# Fitting a Minibinder to a Helical Face of a Radical SAM Protein

A phenylalanine juts from the start of a helix, just past a short loop, offering its aromatic ring to any partner. That ring is our landmark on the target, a radical SAM protein, of which this sequence may be a single domain.

The target sequence: MSWNFIIDDRLGIPLPHFEKEWEEYTEEERSIILLHWEEIRGTIPDHVKRLERIIIAKQNQLNIEDNFKYSCQLNSEIADLAGTINELHLWFRVNQDVTASAAHH

We began with this 90-residue minibinder: SRLLEQARELLARPEELTEEEFDILFEFVDSQAEFEAALEEEEAEEAGEEEPEDGALARLRRSDRESKGEVERLARELREARAEFERARQ

Structure prediction before any mutation:
Amino acid sequence: MSWNFIIDDRLGIPLPHFEKEWEEYTEEERSIILLHWEEIRGTIPDHVKRLERIIIAKQNQLNIEDNFKYSCQLNSEIADLAGTINELHLWFRVNQDVTASAAHH
Amino acid sequence: SRLLEQARELLARPEELTEEEFDILFEFVDSQAEFEAALEEEEAEEAGEEEPEDGALARLRRSDRESKGEVERLARELREARAEFERARQ
């Protein structure tokens, strides 16, 4: 099979990987690929909500943390989660042109 | 924010800071730069796009805007304190 969806550990969703150009797939193959992607894309809002809850929990912990070094670590973790949410929002907007995604590598 | 209060408490007596405390304070400044970069990744792909007002990202962006000036002043004070610390070692 010349295409595949592989779980991205950071984003928590399968992302498409193509061995050839989009135009080289048959119309039937493209329809199957887009159907798979629409199913995956539909899970993105739940993933974002999950990450937001983690951010909130870390913010609550930060509000009572007395160790400054650990507080900086928590802050860095929140920044990473915010970046992950931004990437998920970008992928959520990919509904017709999966080959144009810069992050598919 | 609590993180800002902790940083200000350390910088209240800059002549008493240790190397480790300087390292931690610079890590704080670096983490704030990372925070701002993560919050500024909004692309112009969709104009007029609305961010959820009560979402975690919206709250992070508001908190960042409210503290940005204070963080910048603290970073300047930290650099001045470090320079003074280095002179005292010579």
């Amino acid at each position: 099979m010349s295409w595949n969806f592989i779980i991205d550990d950071r984003l928590g969703i399968p992302l498409p990987h193509f061995e050839k150009e989009w135009e080289e797939y048959t119309e039937e193959e493209r329809s199957i690929i887009l159907l798979h992607w629409e199913e995956i894309r539909g899970t993105i809002p739940d993933h974002v909500k999950r990450l937001e809850r983690i951010i909130i929990a870390k913010q609550n912990q930060l509000n009572i943390e007395d160790n400054f070094k650990y507080s900086c670590q928590l802050n860095s973790e929140i920044a990473d989660l915010a970046g992950t949410i931004n990437e998920l929002h970008l992928w959520f907007r990919v509904n017709q042109d999966v080959t144009a995604s810069a992050a598919h590598h | 924010s609590r993180l800002l209060e902790q940083a200000r408490e350390l910088l209240a007596r800059p002549e008493e800071l240790t190397e480790e405390e300087f390292d931690i304070l610079f890590e704080f400044v670096d983490s704030q730069a990372e925070f701002e970069a993560a919050l500024e990744e909004e692309e112009a792909e969709e104009a007029g796009e609305e961010e959820p007002e009560d979402g975690a990202l919206a709250r992070l962006r508001r908190s960042d805007r409210e503290s940005k000036g204070e963080v910048e002043r603290l970073a300047r004070e930290l650099r001045e304190a470090r320079a003074e610390f280095e002179r005292a070692r010579q």

The ring is target F68, and the binder's first two helices gathered around it. The second continued along the target toward R93, while the third lay near target I55 and I56.

Every structure and outcome here was computed, so we are discussing predictions of binding, never measurements. Each round made a few swaps in the best design so far, which I'll call the reference.

## Around the aromatic ring

Round one tried A7M/L10V in the binder's first helix, where both original residues rested against target F68. Predicted binding was essentially unchanged, and the reference stayed. Methionine and valine both still met the ring, suggesting that its rim can accommodate different nonpolar shapes.

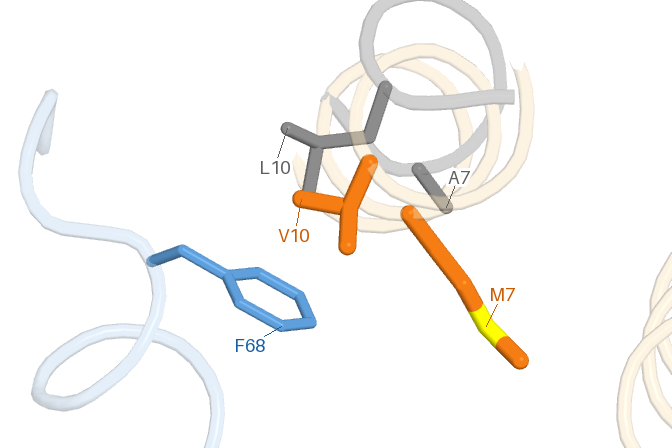
A7M/L10V beside target F68, with old side chains in gray, new ones in orange and target residues in blue. Only one of the repeated predictions is pictured each time, with dashes for its possible hydrogen bonds; the text counts only contacts that most of the models share.

Next came A7Y/L25Y/L60N. Binder A7 and L25 had touched target F68, while L60, in the third helix, lay against target I55 and I78. This variant was predicted to bind far more weakly, and it could not be placed reliably on the target. The tyrosines may have crowded the ring, or asparagine may have suited the isoleucine patch poorly.

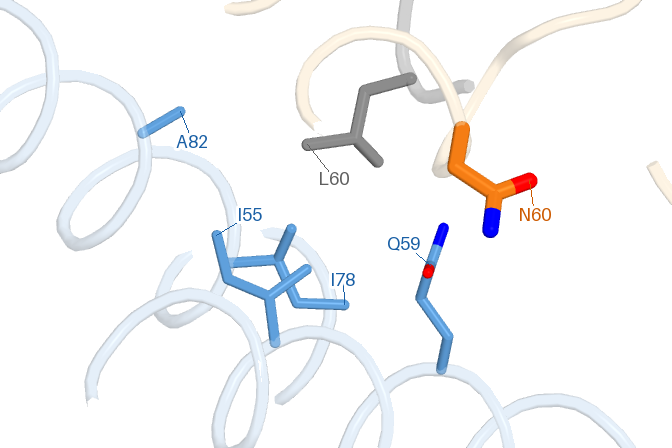
L60N laid onto the earlier design's pose, near target I55, Q59, I78 and A82.

Round three made R2Q/Q6N. Binder R2 had formed a salt bridge with target D66 and hydrogen bonds to the loop's backbone. Binder Q6 had also bonded to that backbone and to target S71, while touching F68. The modelled interaction got weaker, with no trustworthy structure to inspect. Both replacements are shorter, so perhaps their polar groups fell short of the loop.

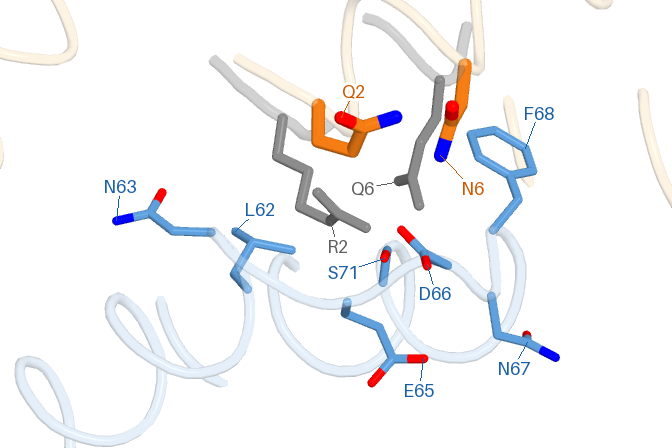
R2Q/Q6N with target L62, N63, E65, D66, N67, F68 and S71.

In round four we move to the second helix, with I24L/E27M. Binder I24 had leaned on target F68 and K69, and E27 had no consistent partner. The pair was predicted to boost binding greatly, and it became the reference. L24 kept the old contacts and added target C72, while M27 met C72 and S76. Extending nonpolar cover to the cysteine plausibly helped, though this round cannot divide the credit.

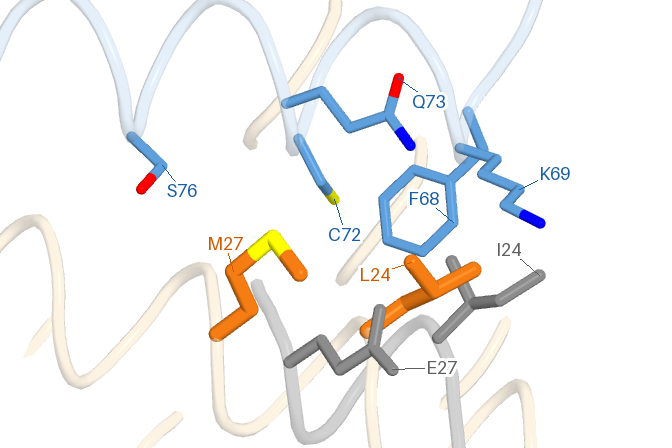
I24L/E27M with target F68, K69, C72, Q73 and S76.

Round five brought L3D/A7S/L10I. All these binder positions had touched target F68, and L3 also reached S71 and N75. Predicted binding fell sharply, and the binder's placement became uncertain. My suspicion rests on the added polarity, since burying aspartate or serine against a ring strips away water without replacing its hydrogen bonds.

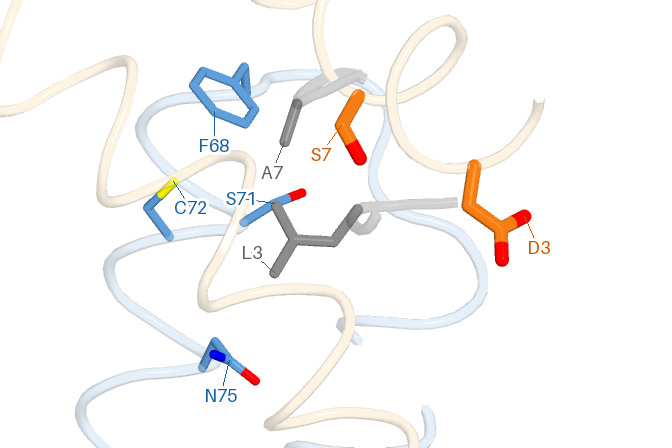
L3D/A7S laid onto the earlier design's pose, near target F68, S71, C72 and N75.

## Along the long helix and its loop

Round six combined L3I/E34R/E45Q. Binder L3 sat against target F68, S71 and N75, E34 lay near the similarly charged target D80, and E45 paired with target R93. The result was predicted to bind more tightly, and all three swaps were carried forward.

I3 added target L62 and C72 to leucine's contacts. R34 formed a salt bridge with target D80, bonded to S76 and touched A79. Q45 hydrogen-bonded to target N86 and lay along L90 and R93. Closer packing and relief of charge repulsion could both have contributed.

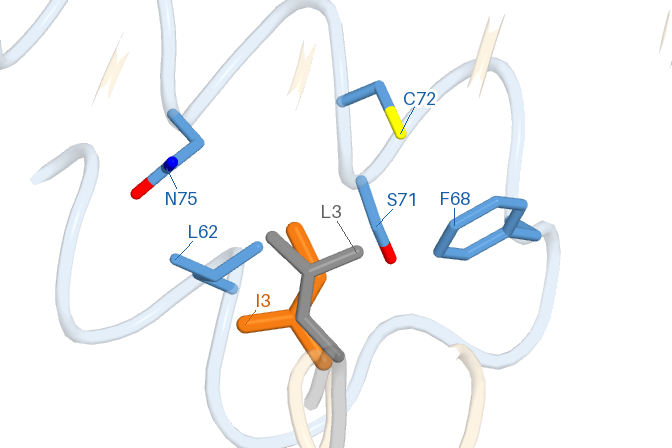
L3I among target L62, F68, S71, C72 and N75.

Then came L24E/G55K. Binder L24 had contacted target F68, K69 and C72, while G55, in a loop, only grazed target E52. The swaps were predicted to be harmless but offered no gain, so the reference held. E24 lost the cysteine yet kept its other neighbours, and K55 found no lasting partner. Nearby target K69 may make an acid tolerable at this edge.

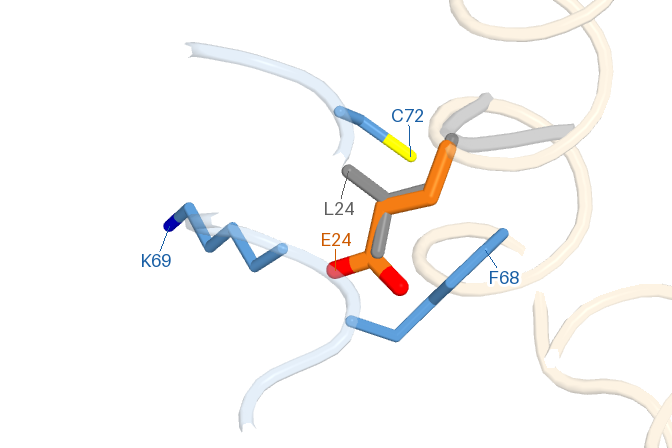
L24E beside target F68, K69 and C72.

Round eight tested R2I/E20Y/R34S. These binder residues had formed salt bridges with target D66, K69 and D80, respectively, and the arginines also donated hydrogen bonds. The modelled interaction became much weaker. I2 merely rested on target N63 and I64, Y20 skimmed K69, and S34 made no stable contact. Losing those polar links together probably explains the drop, without telling us which mattered most.

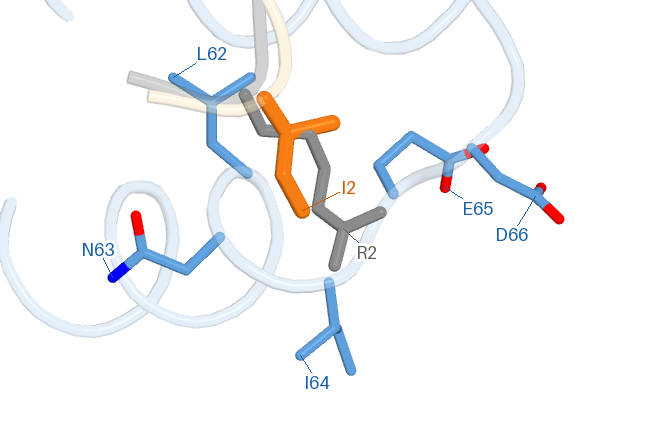
R2I beside target L62, N63, I64, E65 and D66.

With Q45E/A56P, round nine returned binder position 45 to glutamate. Q45 had engaged target N86, L90 and R93, and binder A56 had touched target E52, I55 and I56. Predicted binding hardly moved, and neither swap was kept. E45 regained its salt bridge to target R93, while P56 retained only target I56. The charge pair may have compensated for glutamine's lost contacts.

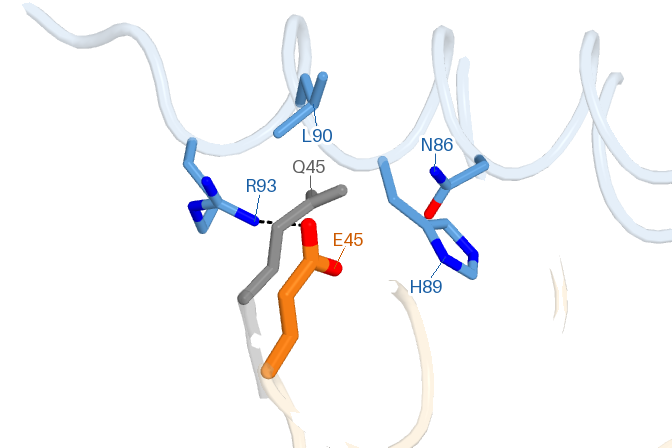
Q45E with target N86, H89, L90 and R93.

Round ten introduced I3W/L24M/A38L. Binder I3 nestled among target L62, F68, S71, C72 and N75, L24 flanked the same ring, and A38 faced target A82. This combination was predicted to be very harmful, and no dependable arrangement emerged. Crowding seems likely, because tryptophan and leucine need considerably more room than the isoleucine and alanine they replaced.

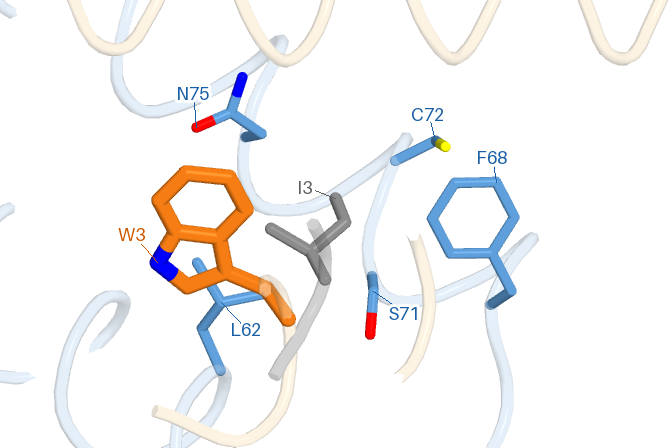
I3W among target L62, F68, S71, C72 and N75.

Round eleven changed opposite ends of the interface with R2H/E49Y. Binder R2 had held the target loop from N63 to D66, and E49 had paired with target R93. The modelled interaction was about as strong as before, leaving the reference in place. H2 hydrogen-bonded to target D66 and the backbone of E65, while Y49 had no regular contact. Apparently hydrogen bonds can stand in for the salt bridge at this loop.

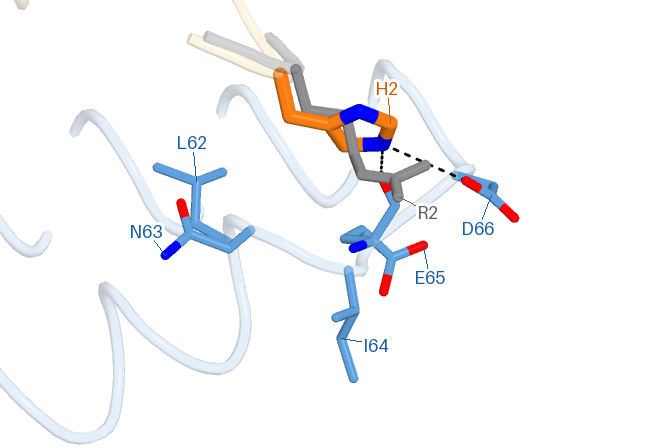
R2H beside target L62, N63, I64, E65 and D66.

The swaps in round twelve were L25W/Q45L. Binder L25 had pressed against target F68, and Q45 had bonded to target N86 alongside L90 and R93. Together they were predicted to diminish binding severely, leaving the complex too uncertain to read. Tryptophan may have overfilled the space by the ring, as tyrosine might have earlier, although removing the polar group at position 45 could also matter.

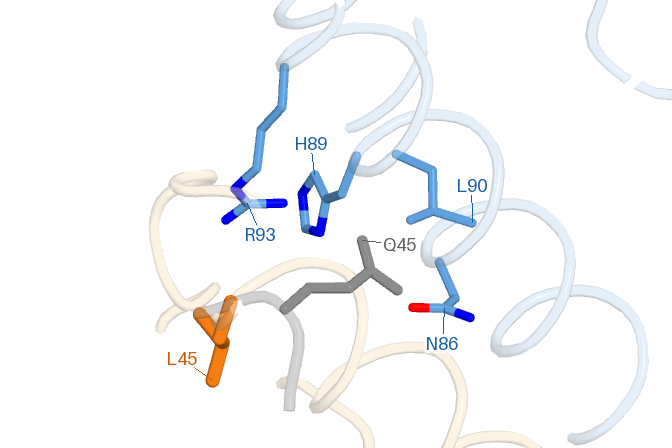
Q45L laid onto the earlier design's pose, near target N86, H89, L90 and R93.

## The helix's far end and the isoleucine patch

Round thirteen paired R34N/E42L. Binder R34 had engaged target S76, A79 and D80, and E42 had hydrogen-bonded to target H89. The net effect on predicted binding was negligible, and the reference remained. N34 lost the arginine's contacts, whereas L42 settled against target I85, N86 and H89. A loss and a gain may have cancelled, or both may have been small.

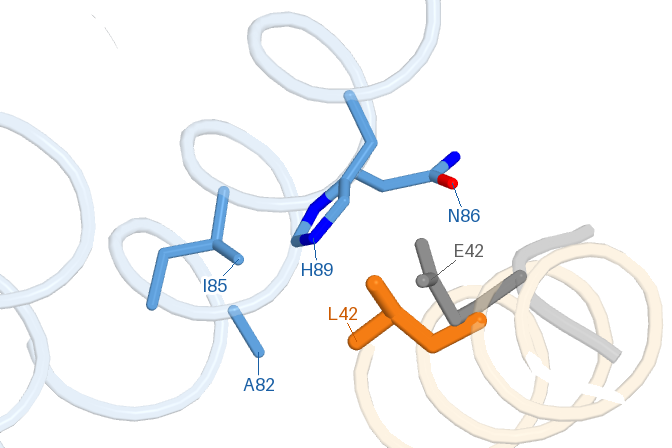
E42L with target A82, I85, N86 and H89.

E49D/L60M followed. Binder E49 had its salt bridge to target R93, and L60 by now only brushed target I55, Q59, I78 and A82. This variant was predicted to bind about as tightly as the reference and was set aside. D49 lost the bridge, while M60 lay against target I55 and Q59. Taken with round eleven, this suggests that the bridge from position 49 was dispensable.

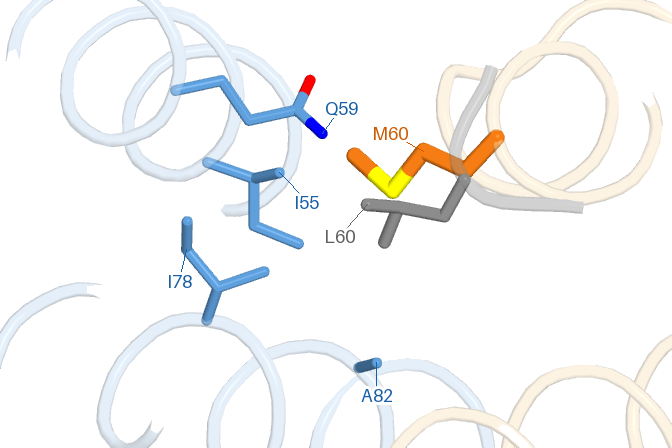
L60M near target I55, Q59, I78 and A82.

Round fifteen made F28N/E41Y. Binder F28 had only light contact with target C72 and N75, and E41 rested on target N86. Predicted binding was far weaker. N28 hydrogen-bonded to target N75, binder Q32 lost its own bond to that residue, and Y41 touched target N86 and L90. Those contacts hardly explain so large a drop. Possibly F28 had supported the binder's own fold.

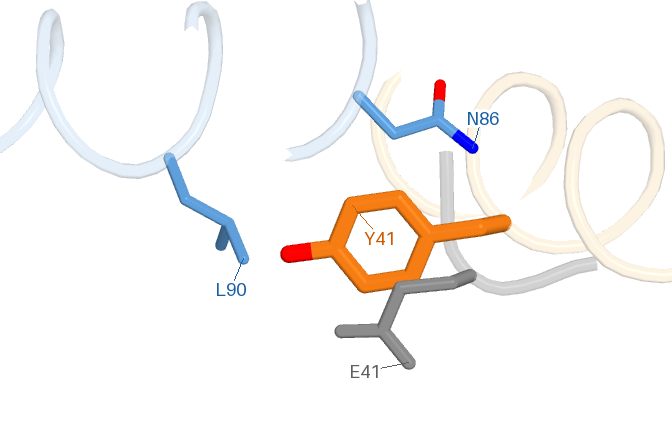
E41Y beside target N86 and L90.

In round sixteen we have L10D/F35Y/G55Y. Binder L10 had touched target F68, F35 had grazed target A79 and A82, and G55 had just reached target E52. The modelled interaction weakened greatly, and no reliable binding geometry was found. As in round five, an aspartate beside the ring is a reasonable suspect, but either tyrosine could share the blame.

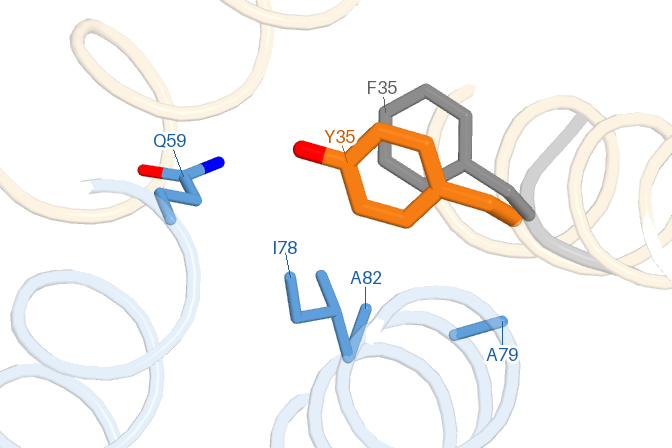
F35Y near target Q59, I78, A79 and A82.

Round seventeen tried E42I/L60F. Binder E42 had its hydrogen bond to target H89, and L60 had glancing contact with target I55, Q59, I78 and A82. The swaps were predicted to be helpful, giving a new reference. I42 lay against target N86 and H89, F60 spread across target E52, I55, I56 and Q59, and binder F35 gained target I78. A broad ring may cover this patch better than leucine or methionine, although I42 could also have contributed.

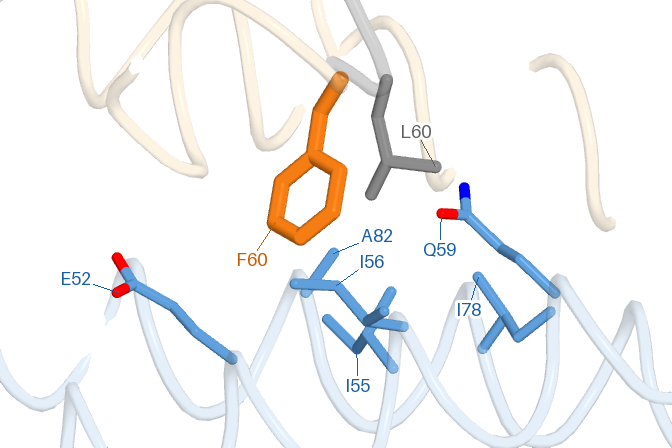
L60F with target E52, I55, I56, Q59, I78 and A82.

Next was A38S/Q45R. Binder A38 had touched target A82, while Q45 had hydrogen bonds and packing among target N86, H89, L90 and R93. Predicted binding stayed level, and the reference was retained. S38 still met the alanine, and R45 preserved much of glutamine's network. It seems that a small residue and a long polar one could fill the same respective roles.

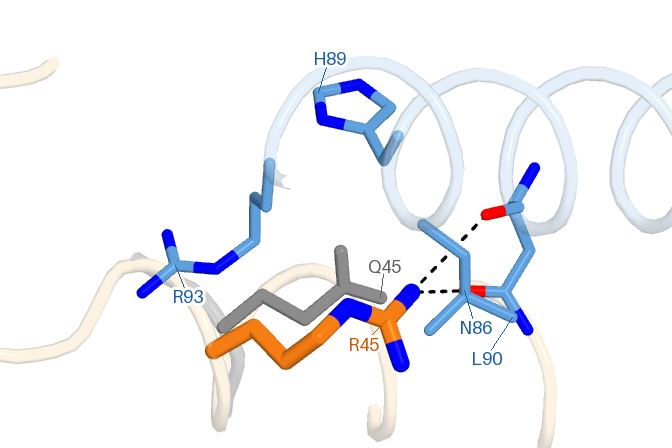
Q45R with target N86, H89, L90 and R93.

Round nineteen tested L25I/A56L. Binder L25 had contacted target F68, and A56 had contacted target E52. The variant was predicted to bind more weakly. I25 still touched the ring and L56 added target I56, but binder Q6 lost hydrogen bonds to target E65 and S71, and binder I3 lost target N75. The new shapes may have nudged the first helix out of position.

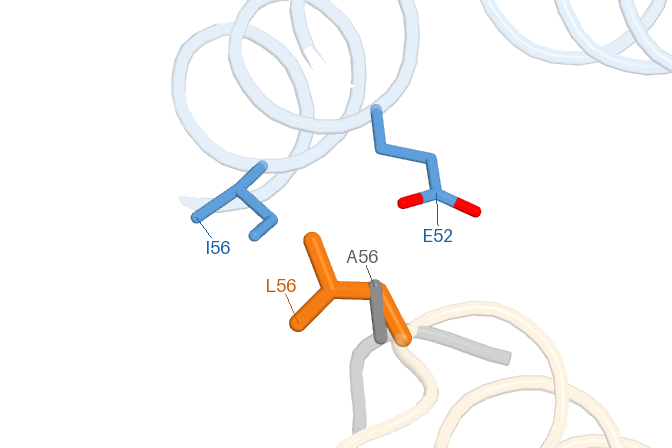
A56L beside target E52 and I56.

## The whole interface

The best design came from round seventeen and carried L3I/I24L/E27M/E34R/E42I/E45Q/L60F. It was predicted to bind far more tightly than the start, with a confidently modelled interface.

Its sequence: SRILEQARELLARPEELTEEEFDLLFMFVDSQARFEAALEEIEAQEAGEEEPEDGALARFRRSDRESKGEVERLARELREARAEFERARQ

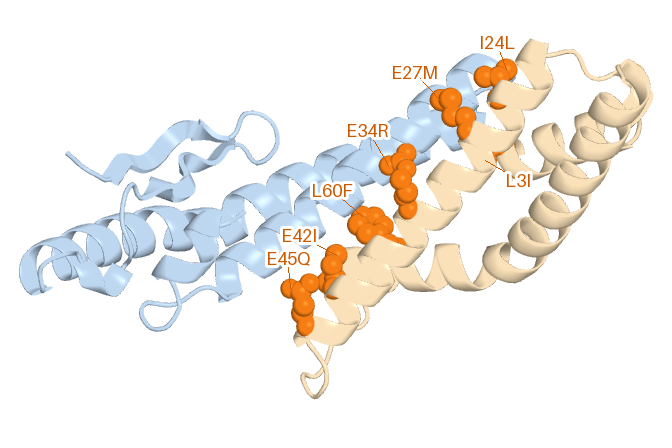
The whole final complex, with the target pale blue, the binder pale orange and side chains that differ from the start as orange spheres.

So what does this target want? Remembering that the swaps always came in groups, the predictions favor a snug nonpolar collar around target F68 and C72, built from binder I3, A7, L10, L24, L25 and M27. Beside it, they favor hydrogen bonds to the target loop, from arginine or histidine at binder position 2 and glutamine at 6.

Farther along the binder, they favor retaining F28 and F35, a small residue at 38 and a long polar one at 45. Arginine at 34 complements target D80, though it was not indispensable. Isoleucine at 42, against target H89, was favored together with phenylalanine at 60, over target I55 and I56.

The combinations to avoid, by these predictions, put aspartate at binder positions 3 or 10, force large aromatics into 3 or 25, or remove several salt bridges at once.